# A minibinder against a WYL domain-containing protein

The starting design is a 65-residue minibinder with two helices, a connecting loop and a C-terminal strand, set against a WYL domain-containing protein from Erysipelotrichales. All structures and binding changes here are computational predictions, not observations.

Target sequence: MQDIRKLDTSADALRNSFDPYAYSKTKMYMYSGEPVAVFLRCHKMILNDVIDQFGQEIILQETKDSDYFIARIYSTETGIMYYAMQYALYCEILEPSELRERVRNNLRKALSVYEKDKA

Starting design: SEYKRRILELYIRFTRSKARFLRQVLDDGIFRGNPVITEEARRLLARAEEILRAYAAGELEVVPN

This is the structural model for those sequences.
Amino acid sequence: MQDIRKLDTSADALRNSFDPYAYSKTKMYMYSGEPVAVFLRCHKMILNDVIDQFGQEIILQETKDSDYFIARIYSTETGIMYYAMQYALYCEILEPSELRERVRNNLRKALSVYEKDKA
Amino acid sequence: SEYKRRILELYIRFTRSKARFLRQVLDDGIFRGNPVITEEARRLLARAEEILRAYAAGELEVVPN
Repeated sequence: MQDIRKLDTSADALRNSFDPYAYSKTKMYMYSGEPVAVFLRCHKMILNDVIDQFGQEIILQETKDSDYFIARIYSTETGIMYYAMQYALYCEILEPSELRERVRNNLRKALSVYEKDKA
Repeated sequence: SEYKRRILELYIRFTRSKARFLRQVLDDGIFRGNPVITEEARRLLARAEEILRAYAAGELEVVPN
């Protein structure tokens, strides 16, 4: 049988458990720096993650595409940059454009690391 | 231990605040034209409320170290 997630002997038995060390690790994204206002375009599947990461003072907005929402977040640039890189398949910085461009450039560098053709 | 109890209390405080936020999102109707996001928000709210009820009933198990 698999571990906690796969203990299908009862998903109910795991539903009311709390792991303080795992929870503490999810708070590693809080970095120092001056807070900025950022608009993220987020795929609906990360709604819970965005709320958990950036708290309950964010502002949510609908988009024309029903698979996406916008989150207006006030947080540090470093924290937002790493979040957007971690969730790059599901999250796009819309503003500020300088931060968007930095993430875009970092993702290009990251791709090149995986495309190195060396032995 | 005292560390585990403090982290649990922070988690519960966060969960209460999250439930209030989700209730407001649903009440404001921001996603009223989007049943998928609305249903996900309802599911998240229901889960947050379930956690809070389990905590209040002393039924929330803290995973050992």

The early part of helix 1 rests on target F18, P20 and Y23. Further along, binder K18 and F21 meet the target surface running from N48 to L60. The loop and helix 2 cover target F69, K44 and L47, and the strand pairs with the backbone of target N16 and F18. Each trial is compared with the parent sequence, the best design so far.

## The connecting loop and helix 1

Problem: Trial 1 changes N to L at position 34, where the loop asparagine hydrogen-bonds to the backbone of target S66. Should we expect worse binding than from the parent sequence?

Solution: Yes, far worse, and no reliable pose emerges. Leucine's side chain cannot hydrogen-bond, so the loop probably loses an anchor.

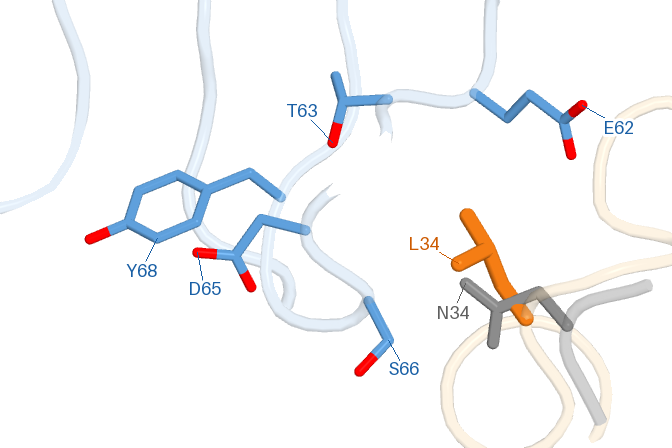
N to L at position 34 near target E62, D65 and S66, with the old side chain gray, the new one orange and target residues blue. Each close-up shows one of several predicted models, with close polar atoms joined by dashes; the text counts only contacts that most of the models share.

Problem: Trial 2 changes F to H at position 14 and N to D at position 34. F14 lies against target D52, and N34 holds target S66. Does predicted binding go up, down or stay flat?

Solution: Sharply down, with no dependable pose. Aspartate lacks asparagine's hydrogen-bond donor, and histidine is smaller and more polar than phenylalanine. Either could be responsible.

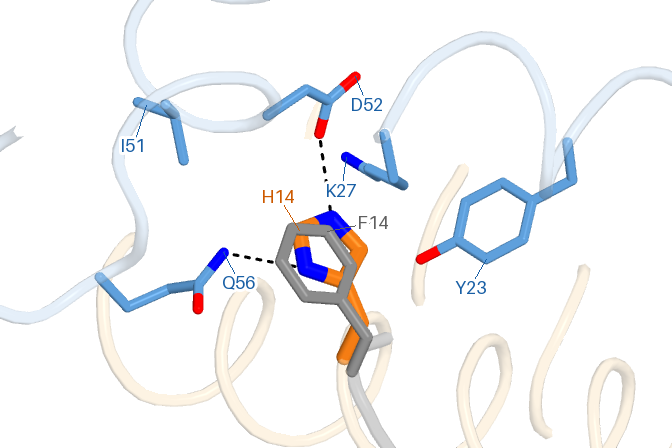
F to H at position 14, with target Y23, I51, D52 and Q56.

Problem: Trial 3 changes Y to V at position 11, whose ring rests on target F18 and Y23. Is this predicted to strengthen binding?

Solution: No, it is probably neutral and is not kept. The pose shifts: valine meets target I4, binder A54 and L60 reach target K6, and binder E59 pairs with target L7. These contacts may offset the lost ring.

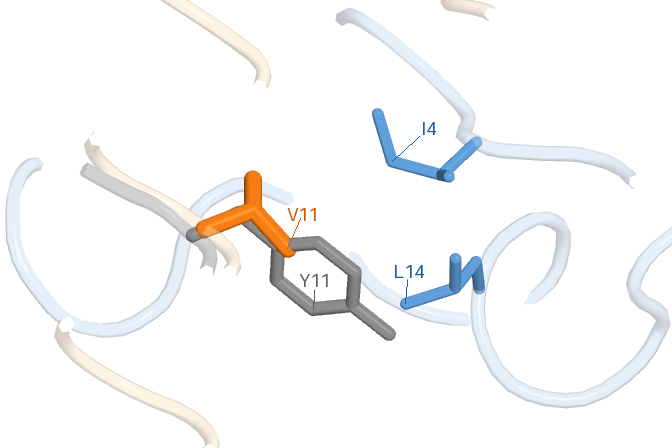
Y to V at position 11 near target I4 and L14, with the old binder overlaid on the new pose.

## The loop and its flanking helices

Problem: Trial 4 changes V to E at position 36, where valine leans on target K44. Would the model expect this to hurt binding?

Solution: No, it should help, and the variant becomes the parent sequence. The pose shifts, and glutamate forms a salt bridge with target K44. That pairing plausibly outweighs the nearby negative charge of target D67.

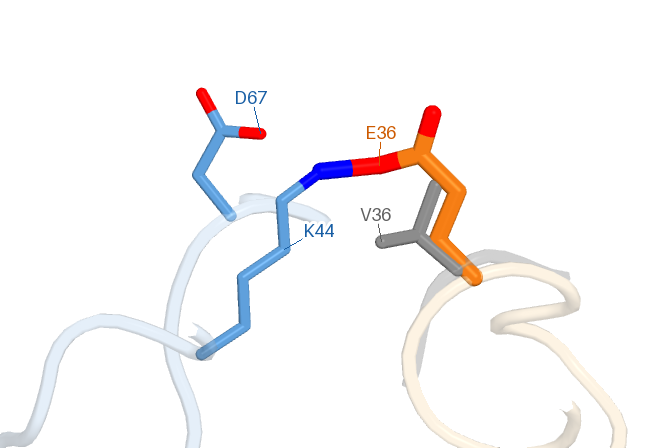
V to E at position 36, with target K44 and D67.

Problem: Trial 5 changes L to R at position 10 and G to S at position 33. L10 has no lasting target contact, and G33 grazes target E62. Would this variant be predicted to bind less well?

Solution: No, better, and both changes carry forward. The backbone of S33 hydrogen-bonds to target E62, while R10 makes no lasting contact. Binder R47 also no longer sits near the like-charged target R15. These effects may help, but neither change can be credited alone.

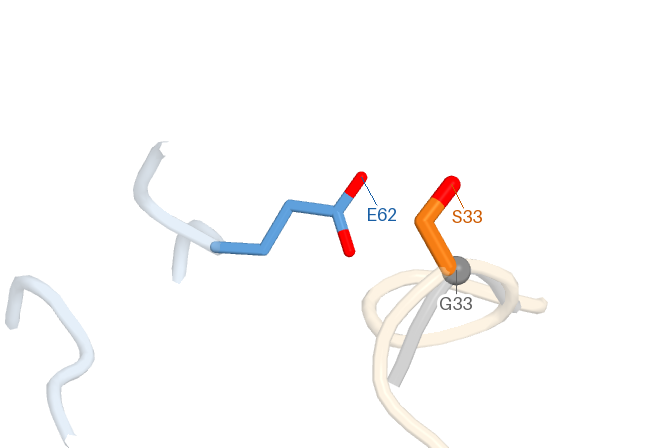
G to S at position 33, with target E62.

Problem: Trial 6 changes L to W at position 22 and L to S at position 44. L22 brushes target I51, and L44 sits against target L47 and N48. Should the variant bind worse in the model?

Solution: Yes, much worse, without a convincing pose. Tryptophan may crowd the interface, or serine may leave a gap; this trial cannot tell us which.

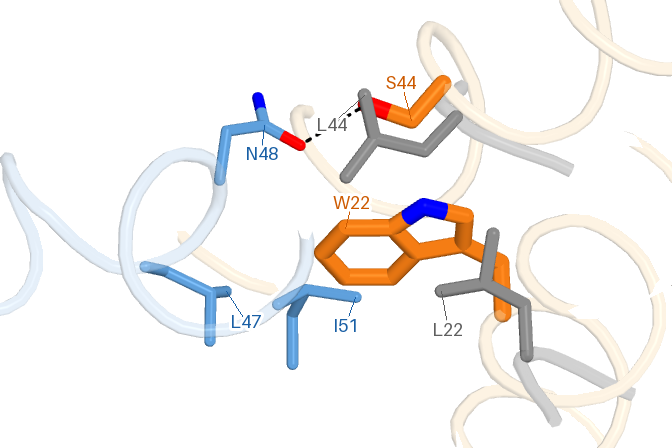
L to W at position 22 and L to S at position 44, with target L47, N48 and I51.

## The C-terminal strand and the helix faces

Problem: Trial 7 changes N to D at position 65, the binder's last residue, which now lies on target M1 and Q2. Is the predicted effect up, down or flat?

Solution: Flat, so the parent sequence stays. Aspartate hydrogen-bonds to the backbone of both target residues, while binder L60 loses touch with target K6. Bonds between mobile chain ends may be worth little.

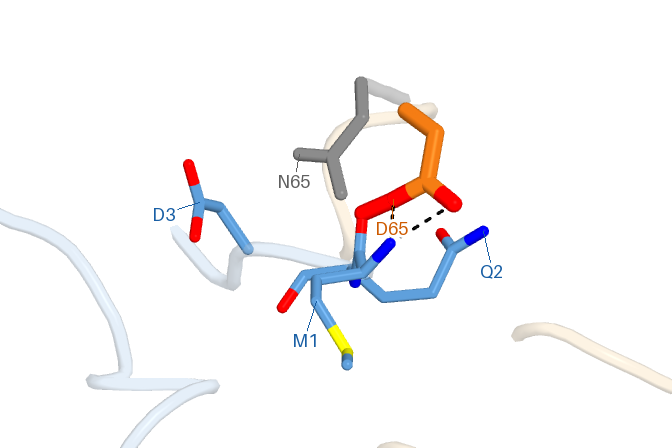
N to D at position 65, with target M1, Q2 and D3.

Problem: Trial 8 changes R to K at position 47 and E to D at position 61. R47 only skims target N16 and S17. In the current pose, E61 pairs with the backbone of target R5 and touches target L7. Is stronger binding expected?

Solution: No, probably no difference, and neither change is kept. Neither new residue holds a lasting contact. Both preserve charge, but the contacts do not explain why the lost pairing costs so little.

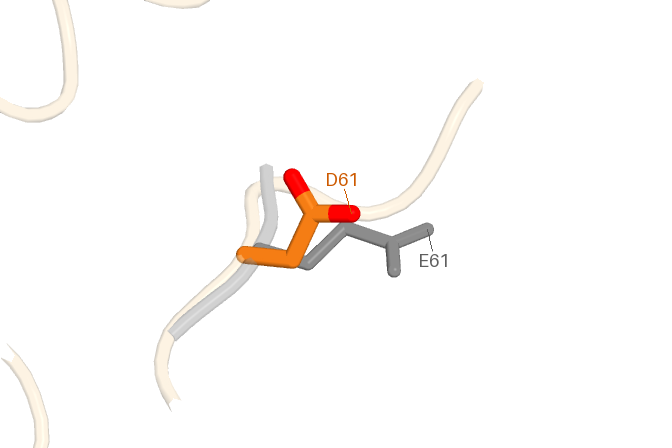
E to D at position 61, with the old binder overlaid on the new pose and no target residue near enough to draw.

Problem: Trial 9 changes N to L at position 65, again replacing the asparagine on target M1 and Q2. Would that hurt predicted binding?

Solution: No, there is likely no real effect, and it is set aside. Leucine keeps both contacts and adds target D3. With polar, acidic and hydrophobic residues faring alike, this position seems permissive.

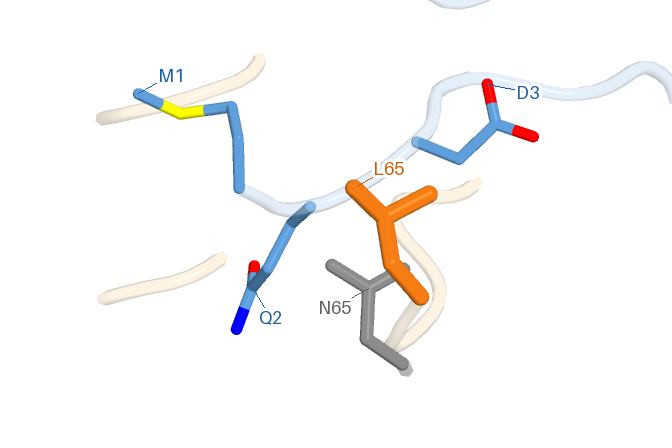
N to L at position 65, with target M1, Q2 and D3.

Problem: Trial 10 changes V to R at position 25, where valine lightly touches target L60. Would the variant be expected to bind less well?

Solution: Yes, far less well. Arginine finds no stable partner, and binder F31 loses its contact with target Q61. A long, charged side chain probably fits poorly beside this hydrophobic patch and unsettles the loop.

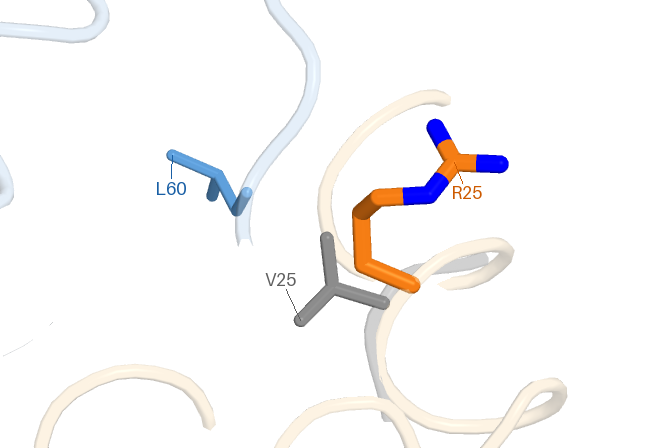
V to R at position 25, with target L60.

Problem: Trial 11 changes Y to R at position 11 and L to R at position 44. Y11 now rests on target I4 and F18, and L44 on target L47 and N48. Should predicted binding be worse than for the parent sequence?

Solution: Yes, by a wide margin, and no trustworthy pose appears. Both changes bring charge against hydrophobic residues. Position 44 features in two heavy predicted losses, but never changes alone, so its role remains uncertain.

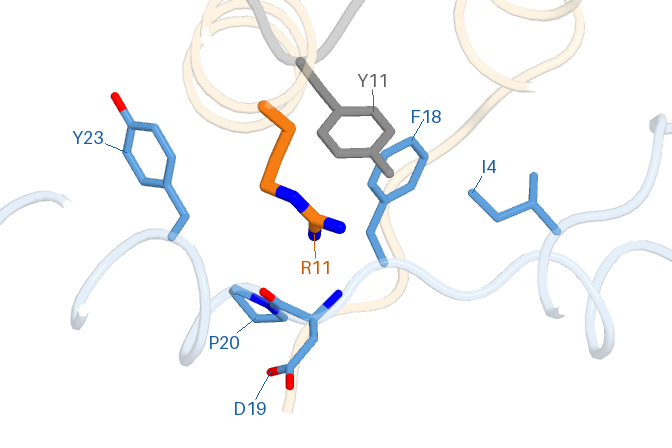
Y to R at position 11, with target I4, F18, P20 and Y23.

Problem: Trial 12 changes E to R at position 61, the strand residue lying along target R5 and L7. Up, down or flat in the prediction?

Solution: Flat, and the change is not adopted. The pose shifts, with arginine pairing with the backbone of target N16 and F18, as the starting strand does. Helix 1 regains target F18, P20 and S24 but leaves target I4. The two arrangements seem similarly favorable.

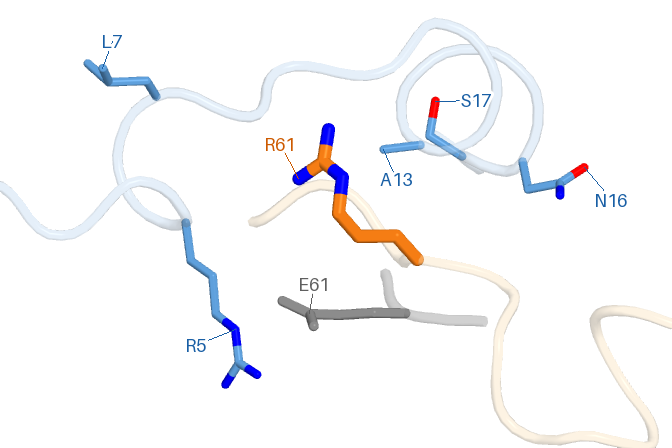
E to R at position 61, with target R5, L7, N16 and S17.

Problem: Trial 13 changes E to Q at position 50. This glutamate forms a salt bridge with target R15 in the starting design but now has no regular partner. Is the change likely to strengthen modelled binding?

Solution: No, it looks neutral and is left behind. Glutamine has no partner either, so the charge appears dispensable in this pose.

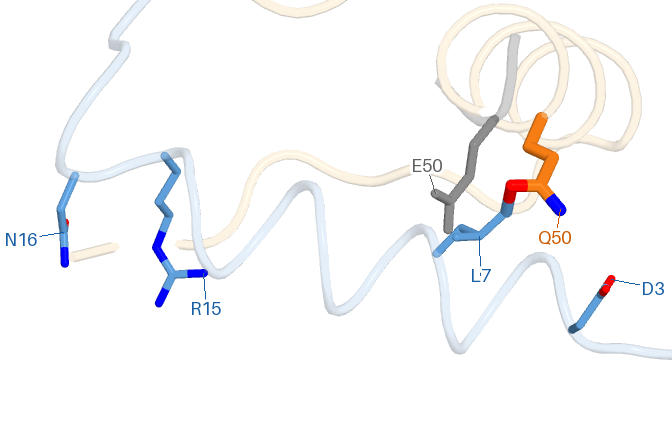
E to Q at position 50, with target D3, L7, R15 and N16.

## The helical hairpin

Problem: Trial 14 changes A to L at position 41, where alanine just reaches target L47. Would this be predicted to hurt?

Solution: No, it should help, and this becomes the parent sequence. Leucine packs against target L47, binder V25 settles on target L60, and binder I30 meets target Q61. Binder S33, L44 and V62 lose their contacts with target E62, L47 and I4, respectively. Fuller hydrophobic packing probably outweighs those losses.

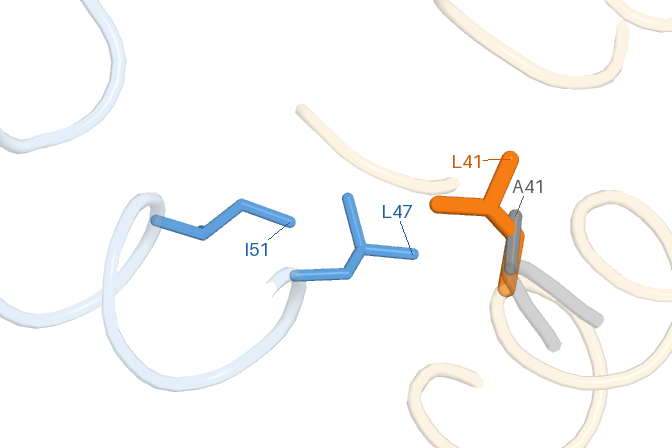
A to L at position 41, with target L47 and I51.

Problem: Trial 15 changes R to S at position 32, a loop residue without a lasting target contact. Would the variant bind less well in the model?

Solution: No, about as well, and the parent sequence stands. Serine also stays clear of the target, which probably explains the indifference.

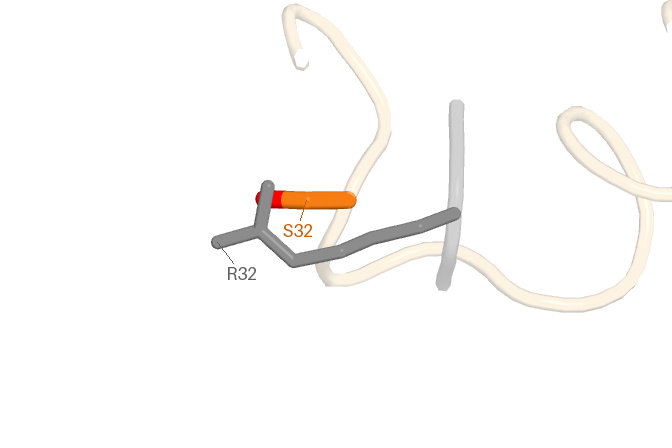
R to S at position 32, with no target residue near enough to draw.

Problem: Trial 16 changes Y to F at position 55, a helix 2 residue with no regular target partner. Should we expect worse binding?

Solution: No, about the same, and the change is not kept. Phenylalanine gains no contact, and the missing hydroxyl apparently contributes nothing to the interface.

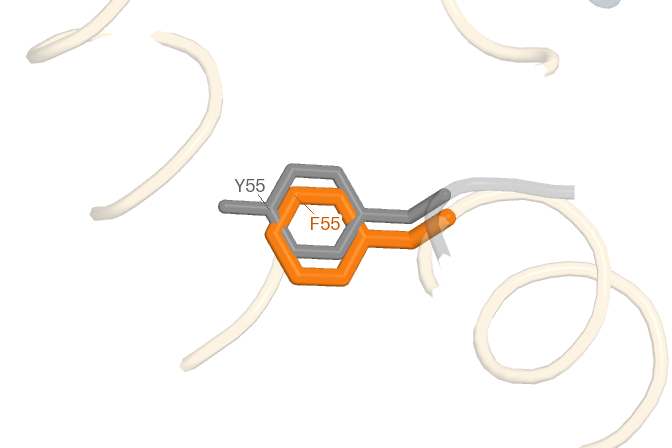
Y to F at position 55, with no target residue close enough to show.

Problem: Trial 17 changes K to N at position 18. This lysine hydrogen-bonds to target N48, lies across target I51 and forms a salt bridge with target D52. Does predicted binding go up, down or stay flat?

Solution: Steeply down, with no reliable pose. Shorter and uncharged, asparagine probably cannot do those three jobs at once.

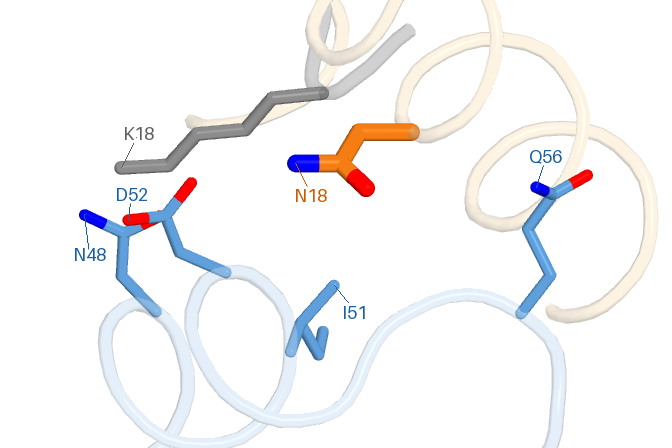
K to N at position 18, with target N48, I51, D52 and Q56.

## What this target wants from a binder

The best design comes from trial 14. It carries L to R at position 10, G to S at position 33, V to E at position 36 and A to L at position 41. It is predicted to bind far better than the start, with a confidently modelled interface.

Final design: SEYKRRILERYIRFTRSKARFLRQVLDDGIFRSNPEITEELRRLLARAEEILRAYAAGELEVVPN

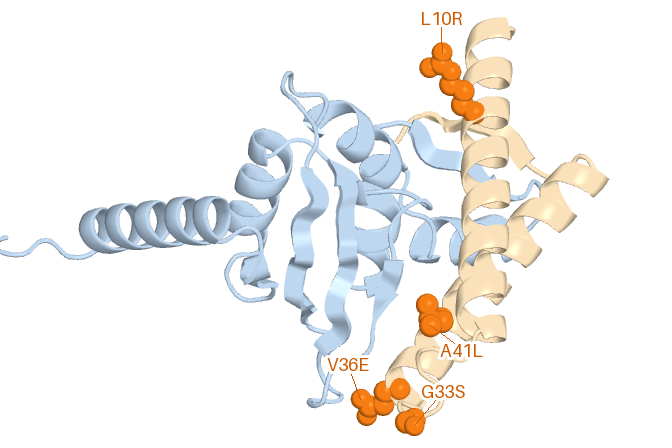
The final complex, with the target pale blue, the binder pale orange and the side chains that differ from the start as orange spheres.

The predictions favor a hydrophobic center with well-placed polar anchors. Binder F21, V25, F31, I37 and L41 cover target L47, I51, I58, L60 and F69, although F21, F31 and I37 are never varied. Position 41 does better with leucine than with alanine. The anchors are a long, positive lysine at binder position 18 for target N48 and D52, a hydrogen-bond donor at 34 for target S66, and an acid at 36 for target K44.

The binder's strand pairs with target D3 and R5, yet its positions 61 and 65 tolerate substitution, as do positions 32, 50 and 55 away from the contacts. The predictions argue against arginine at binder position 25, a short neutral residue at 18 and loss of the donor at 34. Less certainly, because the evidence comes from paired changes, they favor keeping F14, L22 and L44 and avoiding arginine at position 11.